Biochemist: The target is the S-layer homology domain-containing protein from uncultured Oscillibacter sp., possibly one domain of it, and the binder is an antibody Fv, with each chain numbered straight through.
Target sequence: MNTGCTRAMTVEYLWKAAESPAPAGKASFTDAPADADYARAVAWAVEQKITSGTGDGKFSPAATCTHGKSLPSCVVL
Starting heavy and light chains: VH: EVQLVESGGGLVQPGGSLRLSCAASGLTVSSFEMRWVRQAPGKGLEWVSLISDSGKTSYADSVKGRFIISRHNSKNILYLQMNSLRAEDTAVYFCARAGYIEDPPVWGQGTAVTVSA VL: DIQLTQSPSFLSASVGDRVTITCRASQGNSSIVAWYQQKPGRAPKLLIYATIMLQSGVPSRFSGSGSGTVFTLTISSLQPEDFATYYCQQEGPNSLTFGQGTKLEIK

Folding the sequences together gives this model.
């Protein structure tokens, strides 16, 4: 049962809305591999202070994002 | 329940000093970027200072060298030491925590500072 | 430092109107903005973060858009409780910047 966007989908949406800026570095979350489709969006989001992760060195990319529930659509690009 | 409560505002003469406190509950001050924002009567919002989760501090040019942001981690309090106060420092001072997609920003209700001879 | 310029500084509109407030940054590289509503005697209330994200509990008539150096806040159908001053805010690497504000009055 789908109840909202995942955290990965949310940061990718925001990253693409910002015209996909190249991040300066990489994020160091243990559960967000550097080769994931969303990895650059996550790195950018950390640099922009959009996210600080979910604790214990994790980003939780598949978790449902509870903040921003009114996102107009969860678009997979 | 997450709250920020400012205190320490009051009336002070030009050249004087005042220390503002921001007591936090439901969040750990040292885990987040914390901010002071002020608003002069009838004017807009003006950023004053921030302290990052790592303890790095930054200041608006208008207060640099006169104001010191700090925190007491075990008491869970953010401070703003204001020295060499001027009439233009008269404002309501808000304490705020930065916002993230996992946590919305938090603002206090403000504490008023009046600098007047 | 980034300067944020809002337009208009004053806006008068009727209930039911569509209202647009613009925020322009002096520098736009990889920028996002937040939008705040403030009523007299109160702390600012977050409406929109990360340019486009509606804060929980904020009515869906509020929306944000923009990229580069130009950002907008839109109220699709103005309600009586929407009269307030609106601020855009941008994160810097070690700073914050607020726009000068837009006072919205209901006719």
């Amino acid at each position: 049962m789908n109840t909202g966007c995942t955290r990965a989908m949310t940061v990718e949406y925001l990253w693409k809305a910002a015209e996909s800026p190249a991040p300066a570095g990489k994020a160091s979350f243990t559960d967000a591999p550097a080769d994931a489709d969303y990895a650059r969006a996550v790195a950018w989001a950390v640099e922009q202070k959009i996210t600080s992760g979910t604790g214990d060195g994790k980003f939780s990319p598949a978790a449902t994002c509870t903040h921003g529930k009114s996102l107009p659509s969860c678009v997979v690009l | 329940e997450v709250q920020l409560v400012e205190s320490g505002g009051g009336l002070v003469q030009p050249g004087g000093s005042l220390r503002l406190s921001c007591a936090a509950s439901g969040l750990t001050v040292s885990s987040f970027e914390m901010r002071w924002v002020r608003q002069a009567p009838g004017k807009g919002l003006e950023w004053v200072s921030l302290i990052s989760d790592s303890g790095k501090t930054s200041y608006a040019d208008s207060v640099k060298g006169r104001f010191i942001i700090s925190r007491h981690n075990s008491k869970n309090i953010l401070y703003l030491q204001m020295n060499s106060l001027r009439a233009e420092d008269t404002a309501v001072y808000f304490c705020a925590r930065a916002g993230y997609i996992e946590d919305p920003p938090v603002w206090g209700q403000g504490t008023a500072v009046t600098v007047s001879a | 430092d980034i300067q944020l310029t809002q337009s208009p500084s004053f806006l008068s509109a009727s209930v039911g109107d569509r209202v647009t407030i613009t925020c322009r940054a002096s520098q736009g590289n990889s920028s996002i903005v937040a939008w705040y509503q403030q009523k007299p005697g109160r702390a600012p209330k977050l409406l929109i973060y990360a340019t486009i994200m509606l804060q929980s509990g904020v009515p869906s008539r509020f929306s944000g858009s923009g990229s580069g150096t130009v950002f907008t806040l839109t109220i699709s159908s103005l309600q009586p409780e929407d009269f307030a001053t609106y601020y855009c805010q941008q994160e810097g690497p070690n700073s914050l910047t607020f726009g000068q504000g837009t006072k919205l009055e209901i006719k």
Everything we discuss, structures and outcomes alike, is computed: a model's own confidence in the interface stands in for binding, and nothing has been measured. The first edit is in CDR-H3, heavy I101D. What happens?

Structural biologist: This mutant is predicted to bind worse. I101 packs on the target's I50 and T51 and shares a backbone-backbone H-bond with I50. D101 instead forms a salt bridge with the target's R7 and an H-bond to T51, while neighbouring heavy E102 loses those same two interactions. Perhaps the new acid merely takes over E102's job, at the cost of nonpolar contact with I50. The parent sequence stays as it was.

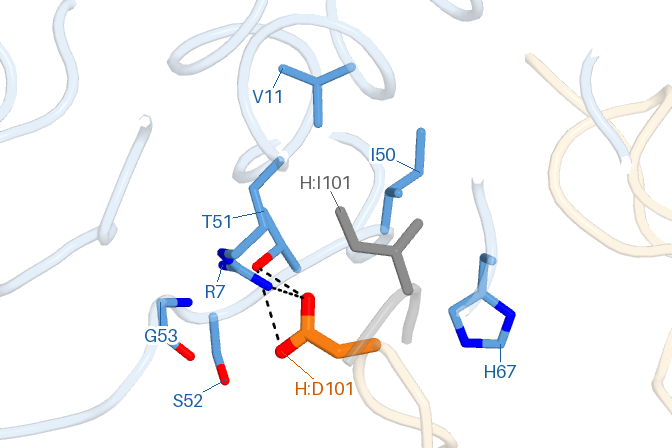
Heavy I101D, with the old side chain in gray, the new one in orange and target residues including R7, I50 and T51 in blue. Here and below, any dashes link polar atoms that lie close in one sampled model; only those that persist from model to model count as bonds in the text.

Biochemist: One position earlier in the same loop, heavy Y100V?

Structural biologist: No real change in the prediction. Y100 lies across the target's K49, I50, T51 and S52; the smaller V100 keeps only I50 and T51. Light I52 picks up contact with the target's L71, which may help offset the loss. The parent sequence is kept.

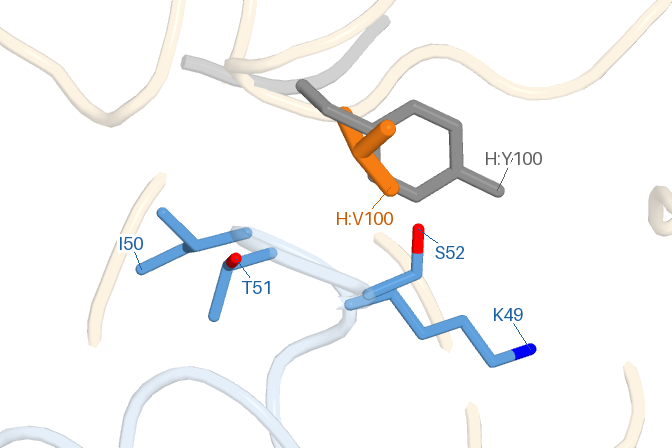
Heavy Y100V beside the target's K49, I50, T51 and S52.

Biochemist: And heavy E102T, also in CDR-H3?

Structural biologist: Predicted affinity falls sharply. E102 makes a salt bridge with the target's R7 and H-bonds to T51, S52 and the backbone of S52 and G53. With T102 the model settles on no reliable binding pose, so there are no new contacts to read. Threonine has no charge to pair with R7, a likely part of the problem. E102 stays.

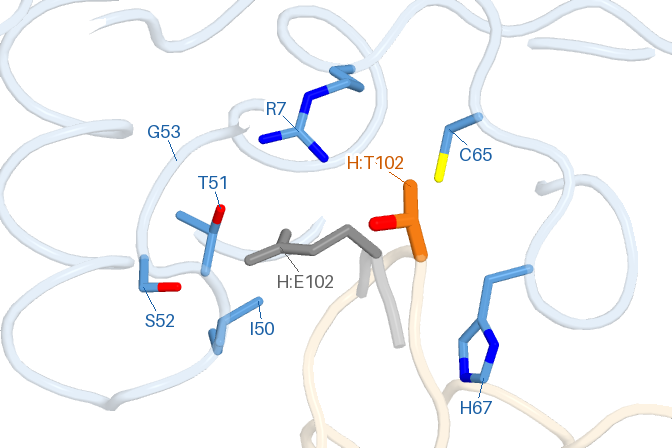
Heavy E102T, drawn with target residues including R7, T51, S52 and G53.

Biochemist: Moving to CDR-L2, what about light M53L?

Structural biologist: This one comes out ahead in the prediction and becomes the parent sequence. M53 packs on the target's L14; L53 sits against T10 and C65 in a shifted pose. Light I32 gains L14 and heavy I101 gains R7, but the salt bridge between heavy E33 and the target's K49 is lost. With gains and losses this mixed, the contacts don't explain the improvement.

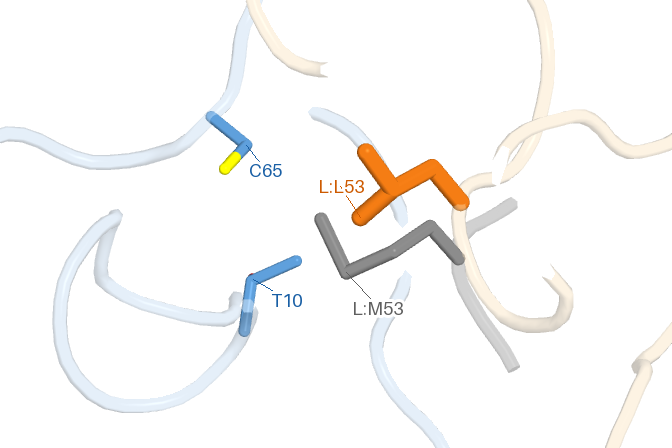
Light M53L near the target's T10 and C65, with the old binder laid onto the new pose.

Biochemist: With L53 in place, heavy Y100W?

Structural biologist: It is expected to be a weaker binder. Y100 now touches the target's K49, I50 and T51; W100 gives up K49 for S52. The pose shifts, and heavy E102 loses its H-bonds to S52's side chain and backbone. Tryptophan's extra bulk may disturb that neighbour. The parent sequence keeps Y100.

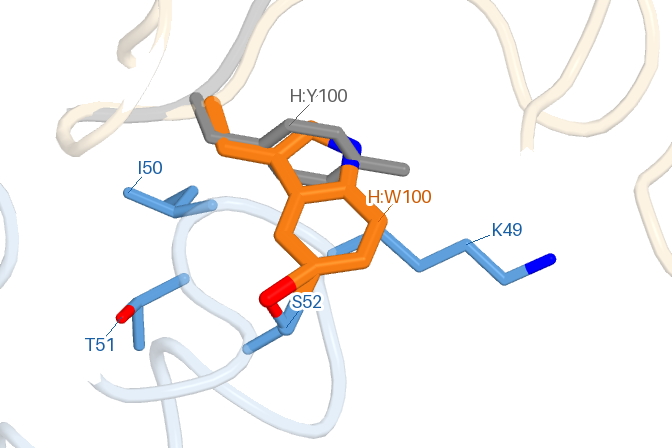
Heavy Y100W with the target's K49, I50, T51 and S52.

Biochemist: Now a pair in CDR-L2: light I52V with light L54F.

Structural biologist: The double mutant comes out behind. I52 packs on the target's Y13, whereas V52 only grazes L14. Position 54 is marginal either way: L54 brushes P72 and S73, F54 brushes S70. Valine's shorter side chain could account for the lost Y13 contact, but the edits came together, so neither can be blamed alone. Both are dropped.

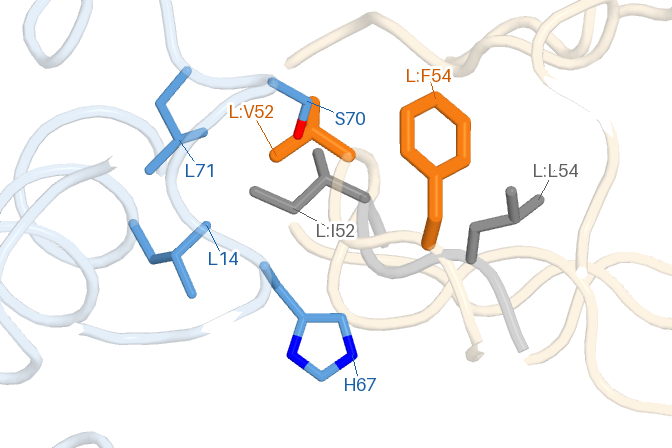
Light I52V and L54F near the target's L14, H67, S70 and L71, with the old binder laid onto the new pose.

Biochemist: Light S31T in CDR-L1, together with light L53S?

Structural biologist: The prediction barely moves. S31 packs on the target's W44; T31 H-bonds to W44 and packs on P21. L53 gives up T10 and C65, and S53 has only slight contact with L14 and P72. Heavy E33 regains its salt bridge with K49 as the pose shifts, while heavy E102 loses an H-bond to S52. These changes may simply balance. The parent sequence is unchanged, with L53.

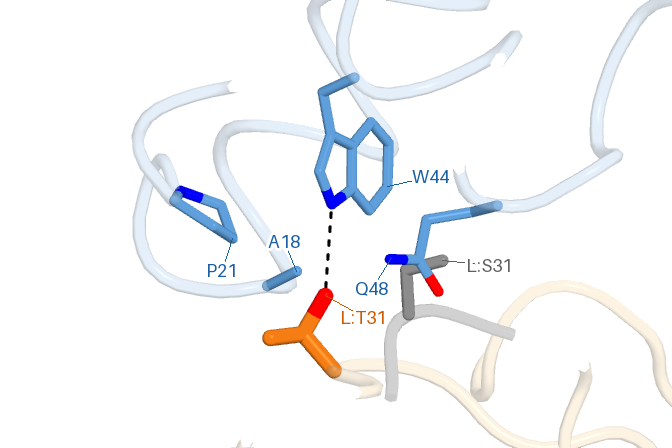
Light S31T with the target's A18, P21, W44 and Q48, with the old binder laid onto the new pose.

Biochemist: Back in CDR-H3, heavy Y100E plus heavy I101Q?

Structural biologist: This mutant is predicted to bind far worse, again without a pose the model trusts. The parent's Y100 packs on the target's K49, I50 and T51, and I101 on R7, T10 and T51. Replacing two largely nonpolar side chains with polar ones probably weakens that packing, though the pair doesn't show which edit matters more. Neither is carried forward.

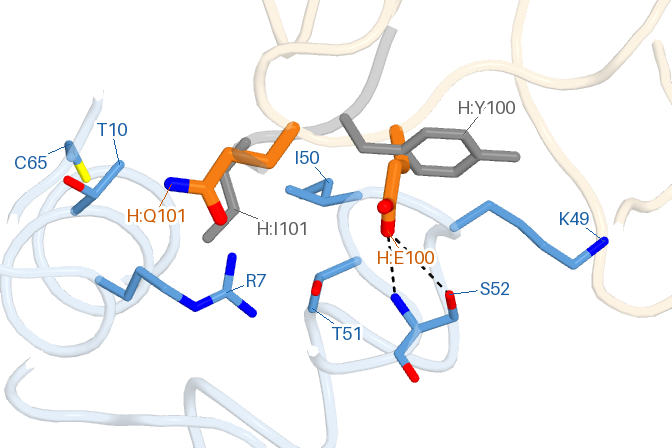
Heavy Y100E and I101Q, drawn with target residues including R7, K49, I50 and T51.

Biochemist: Suppose heavy Y100E comes with heavy G99E instead.

Structural biologist: It also falls behind, though less severely. E100 H-bonds to the side chain and backbone of the target's S52 but loses packing on K49 and I50. E99, like G99, only skims K49. The new H-bonds may not repay the lost packing; the separate effects remain unknown. The parent sequence stands.

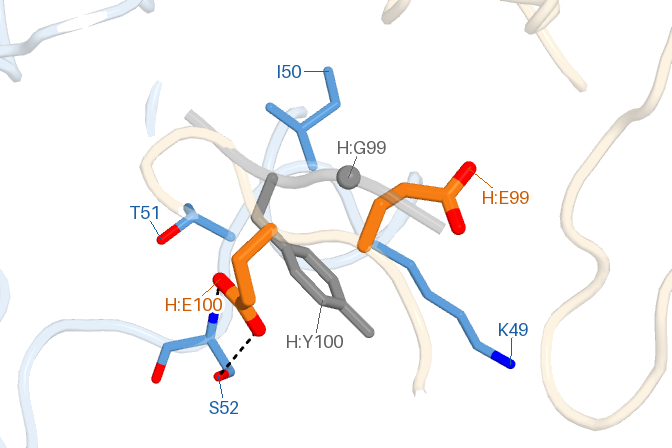
Heavy G99E and Y100E beside the target's K49, I50, T51 and S52.

Biochemist: Light T51I, in CDR-L2?

Structural biologist: It is roughly level with the parent sequence. T51 lightly touches the target's Y13 and L14, and I51 packs on both. Yet heavy I101 loses its contact with R7, so the extra nonpolar packing may be offset elsewhere. T51 remains.

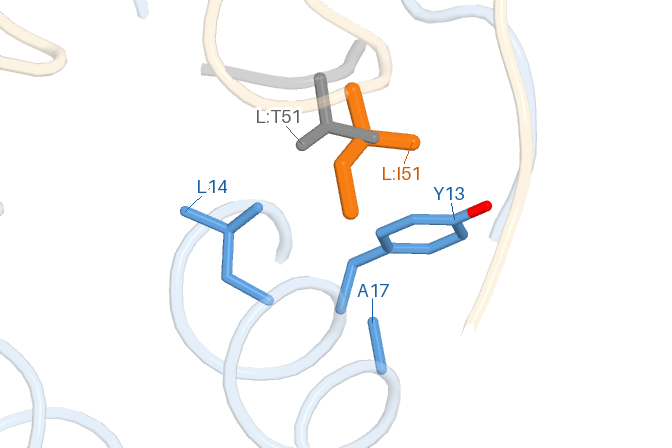
Light T51I with the target's Y13, L14 and A17.

Biochemist: Next to it, light I52L?

Structural biologist: Predicted affinity rises, and L52 joins L53 in the parent sequence. I52 packs on the target's Y13; L52 reaches both Y13 and L14. Leucine's shape probably suits this nonpolar patch better. The pose also shifts: heavy E33 regains its salt bridge with K49, but heavy R35 now sits near K49 with the same charge.

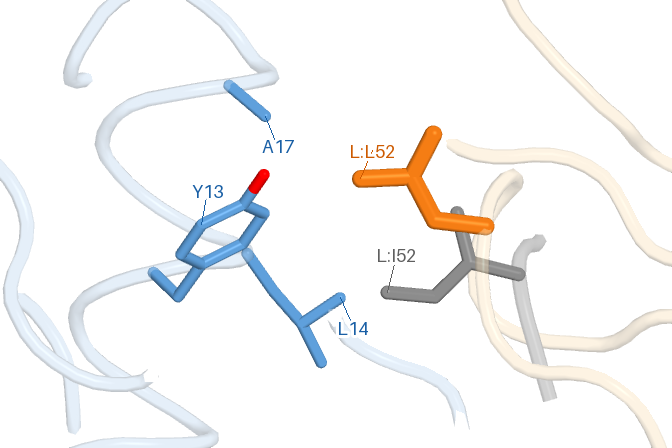
Light I52L with the target's Y13, L14 and A17, with the old binder laid onto the new pose.

Biochemist: An edit in each chain: heavy Y100H and light Y49K, the latter in the framework.

Structural biologist: Together they are expected to make a weaker binder. Y100 packs on the target's K49, I50, T51 and S52, but H100 hardly touches them. Light Y49 packs on and H-bonds to H67; K49 of the light chain keeps only the packing. Histidine's smaller ring may reach less well, but the effects can't be separated. Both tyrosines stay.

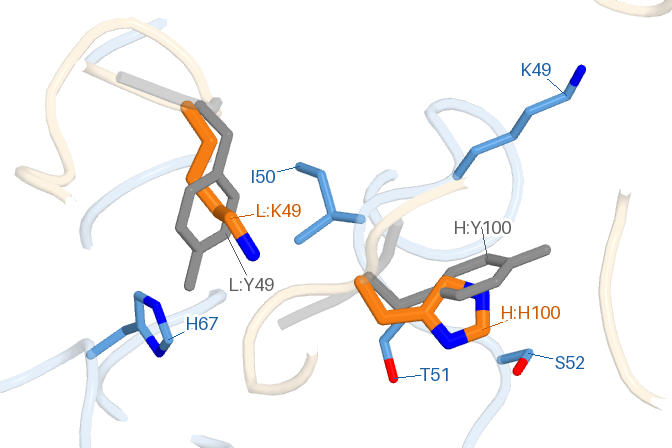
Heavy Y100H and light Y49K with target residues K49, I50, T51, S52 and H67.

Biochemist: Heavy I101L?

Structural biologist: About even. L101 keeps the backbone-backbone H-bond with the target's I50, trades side-chain packing on I50 and T51 for C65, and adds a backbone H-bond to H67. Staying nonpolar may be why the swap is tolerated. I101 is retained.

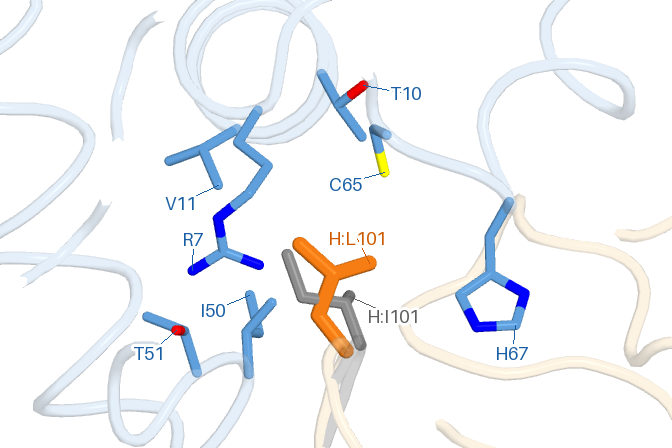
Heavy I101L, drawn with target residues including I50, T51, C65 and H67.

Biochemist: Heavy R35K in CDR-H1, with heavy I101R?

Structural biologist: The prediction drops a long way, and no dependable pose emerges. R35 already lies near the target's K49, and lysine keeps that like charge. I101R replaces a nonpolar side chain with a charged one, which may suit I50 and T51 poorly. The pair can't be untangled, and the parent sequence is kept.

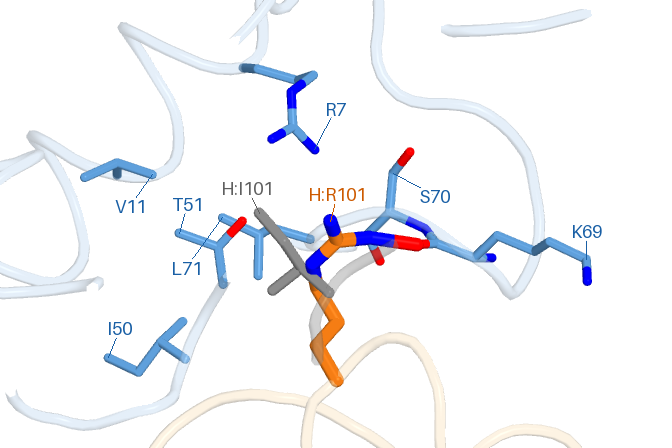
Heavy I101R, drawn with target residues including R7, I50, T51 and K69.

Biochemist: Heavy A98L in CDR-H3, with light I32V in CDR-L1?

Structural biologist: The double mutant is predicted to bind better, so both edits enter the parent sequence. A98 has no steady target contact; L98 packs on the target's K49. V32 keeps W44 and I50 but loses Q48. Light E91 loses its salt bridge with K49, while light P93 gains a backbone H-bond to it. L98's added contact may help, but credit belongs to the pair.

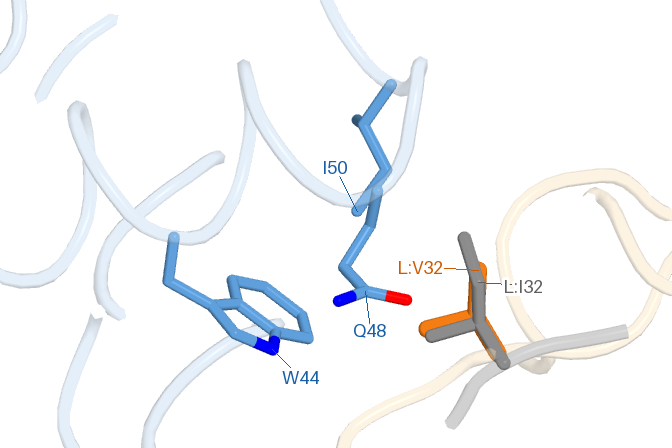
Light I32V with the target's W44, Q48 and I50.

Biochemist: So which design stands best overall?

Structural biologist: The one carrying heavy A98L and light I32V, I52L and M53L. It is predicted to bind far better than the start, with a confident modelled interface.
Final heavy and light chains: VH: EVQLVESGGGLVQPGGSLRLSCAASGLTVSSFEMRWVRQAPGKGLEWVSLISDSGKTSYADSVKGRFIISRHNSKNILYLQMNSLRAEDTAVYFCARLGYIEDPPVWGQGTAVTVSA VL: DIQLTQSPSFLSASVGDRVTITCRASQGNSSVVAWYQQKPGRAPKLLIYATLLLQSGVPSRFSGSGSGTVFTLTISSLQPEDFATYYCQQEGPNSLTFGQGTKLEIK

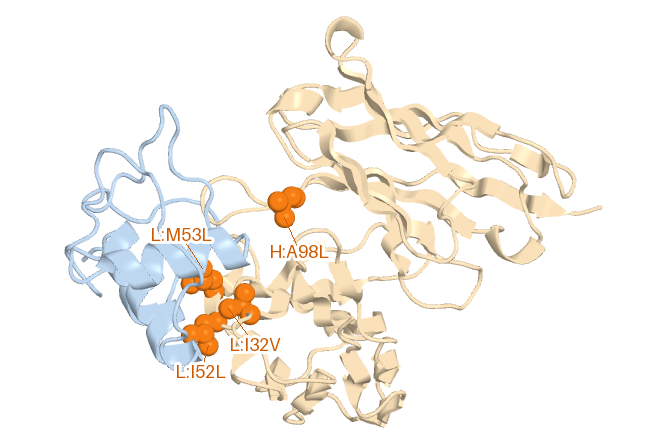
The whole final complex, with the target in pale blue, the binder in pale orange and the side chains that differ from the start as orange spheres.

Biochemist: What does this target want from a binder?

Structural biologist: The predictions favor an acid at heavy 102, facing the target's R7 and the T51–G53 stretch; threonine there is the clearest single failure. Heavy 101 favors isoleucine or leucine. Aspartate does worse, and glutamine and arginine appear only in failing pairs. At heavy 100, keep tyrosine: valine matched it in the starting design, tryptophan did worse, and histidine and glutamate did worse in pairs.

In the light chain, leucine at 52 suits the target's Y13 and L14; valine fell behind, but only alongside L54F. Leucine at 53 beat methionine, yet serine with S31T held level, so that site looks forgiving, as does 51. Leucine at heavy 98 with valine at light 32 is favored as a pair. Avoid giving up the acid at heavy 102 or putting polar or charged groups at heavy 101. Whether any of these designs really binds is still unknown.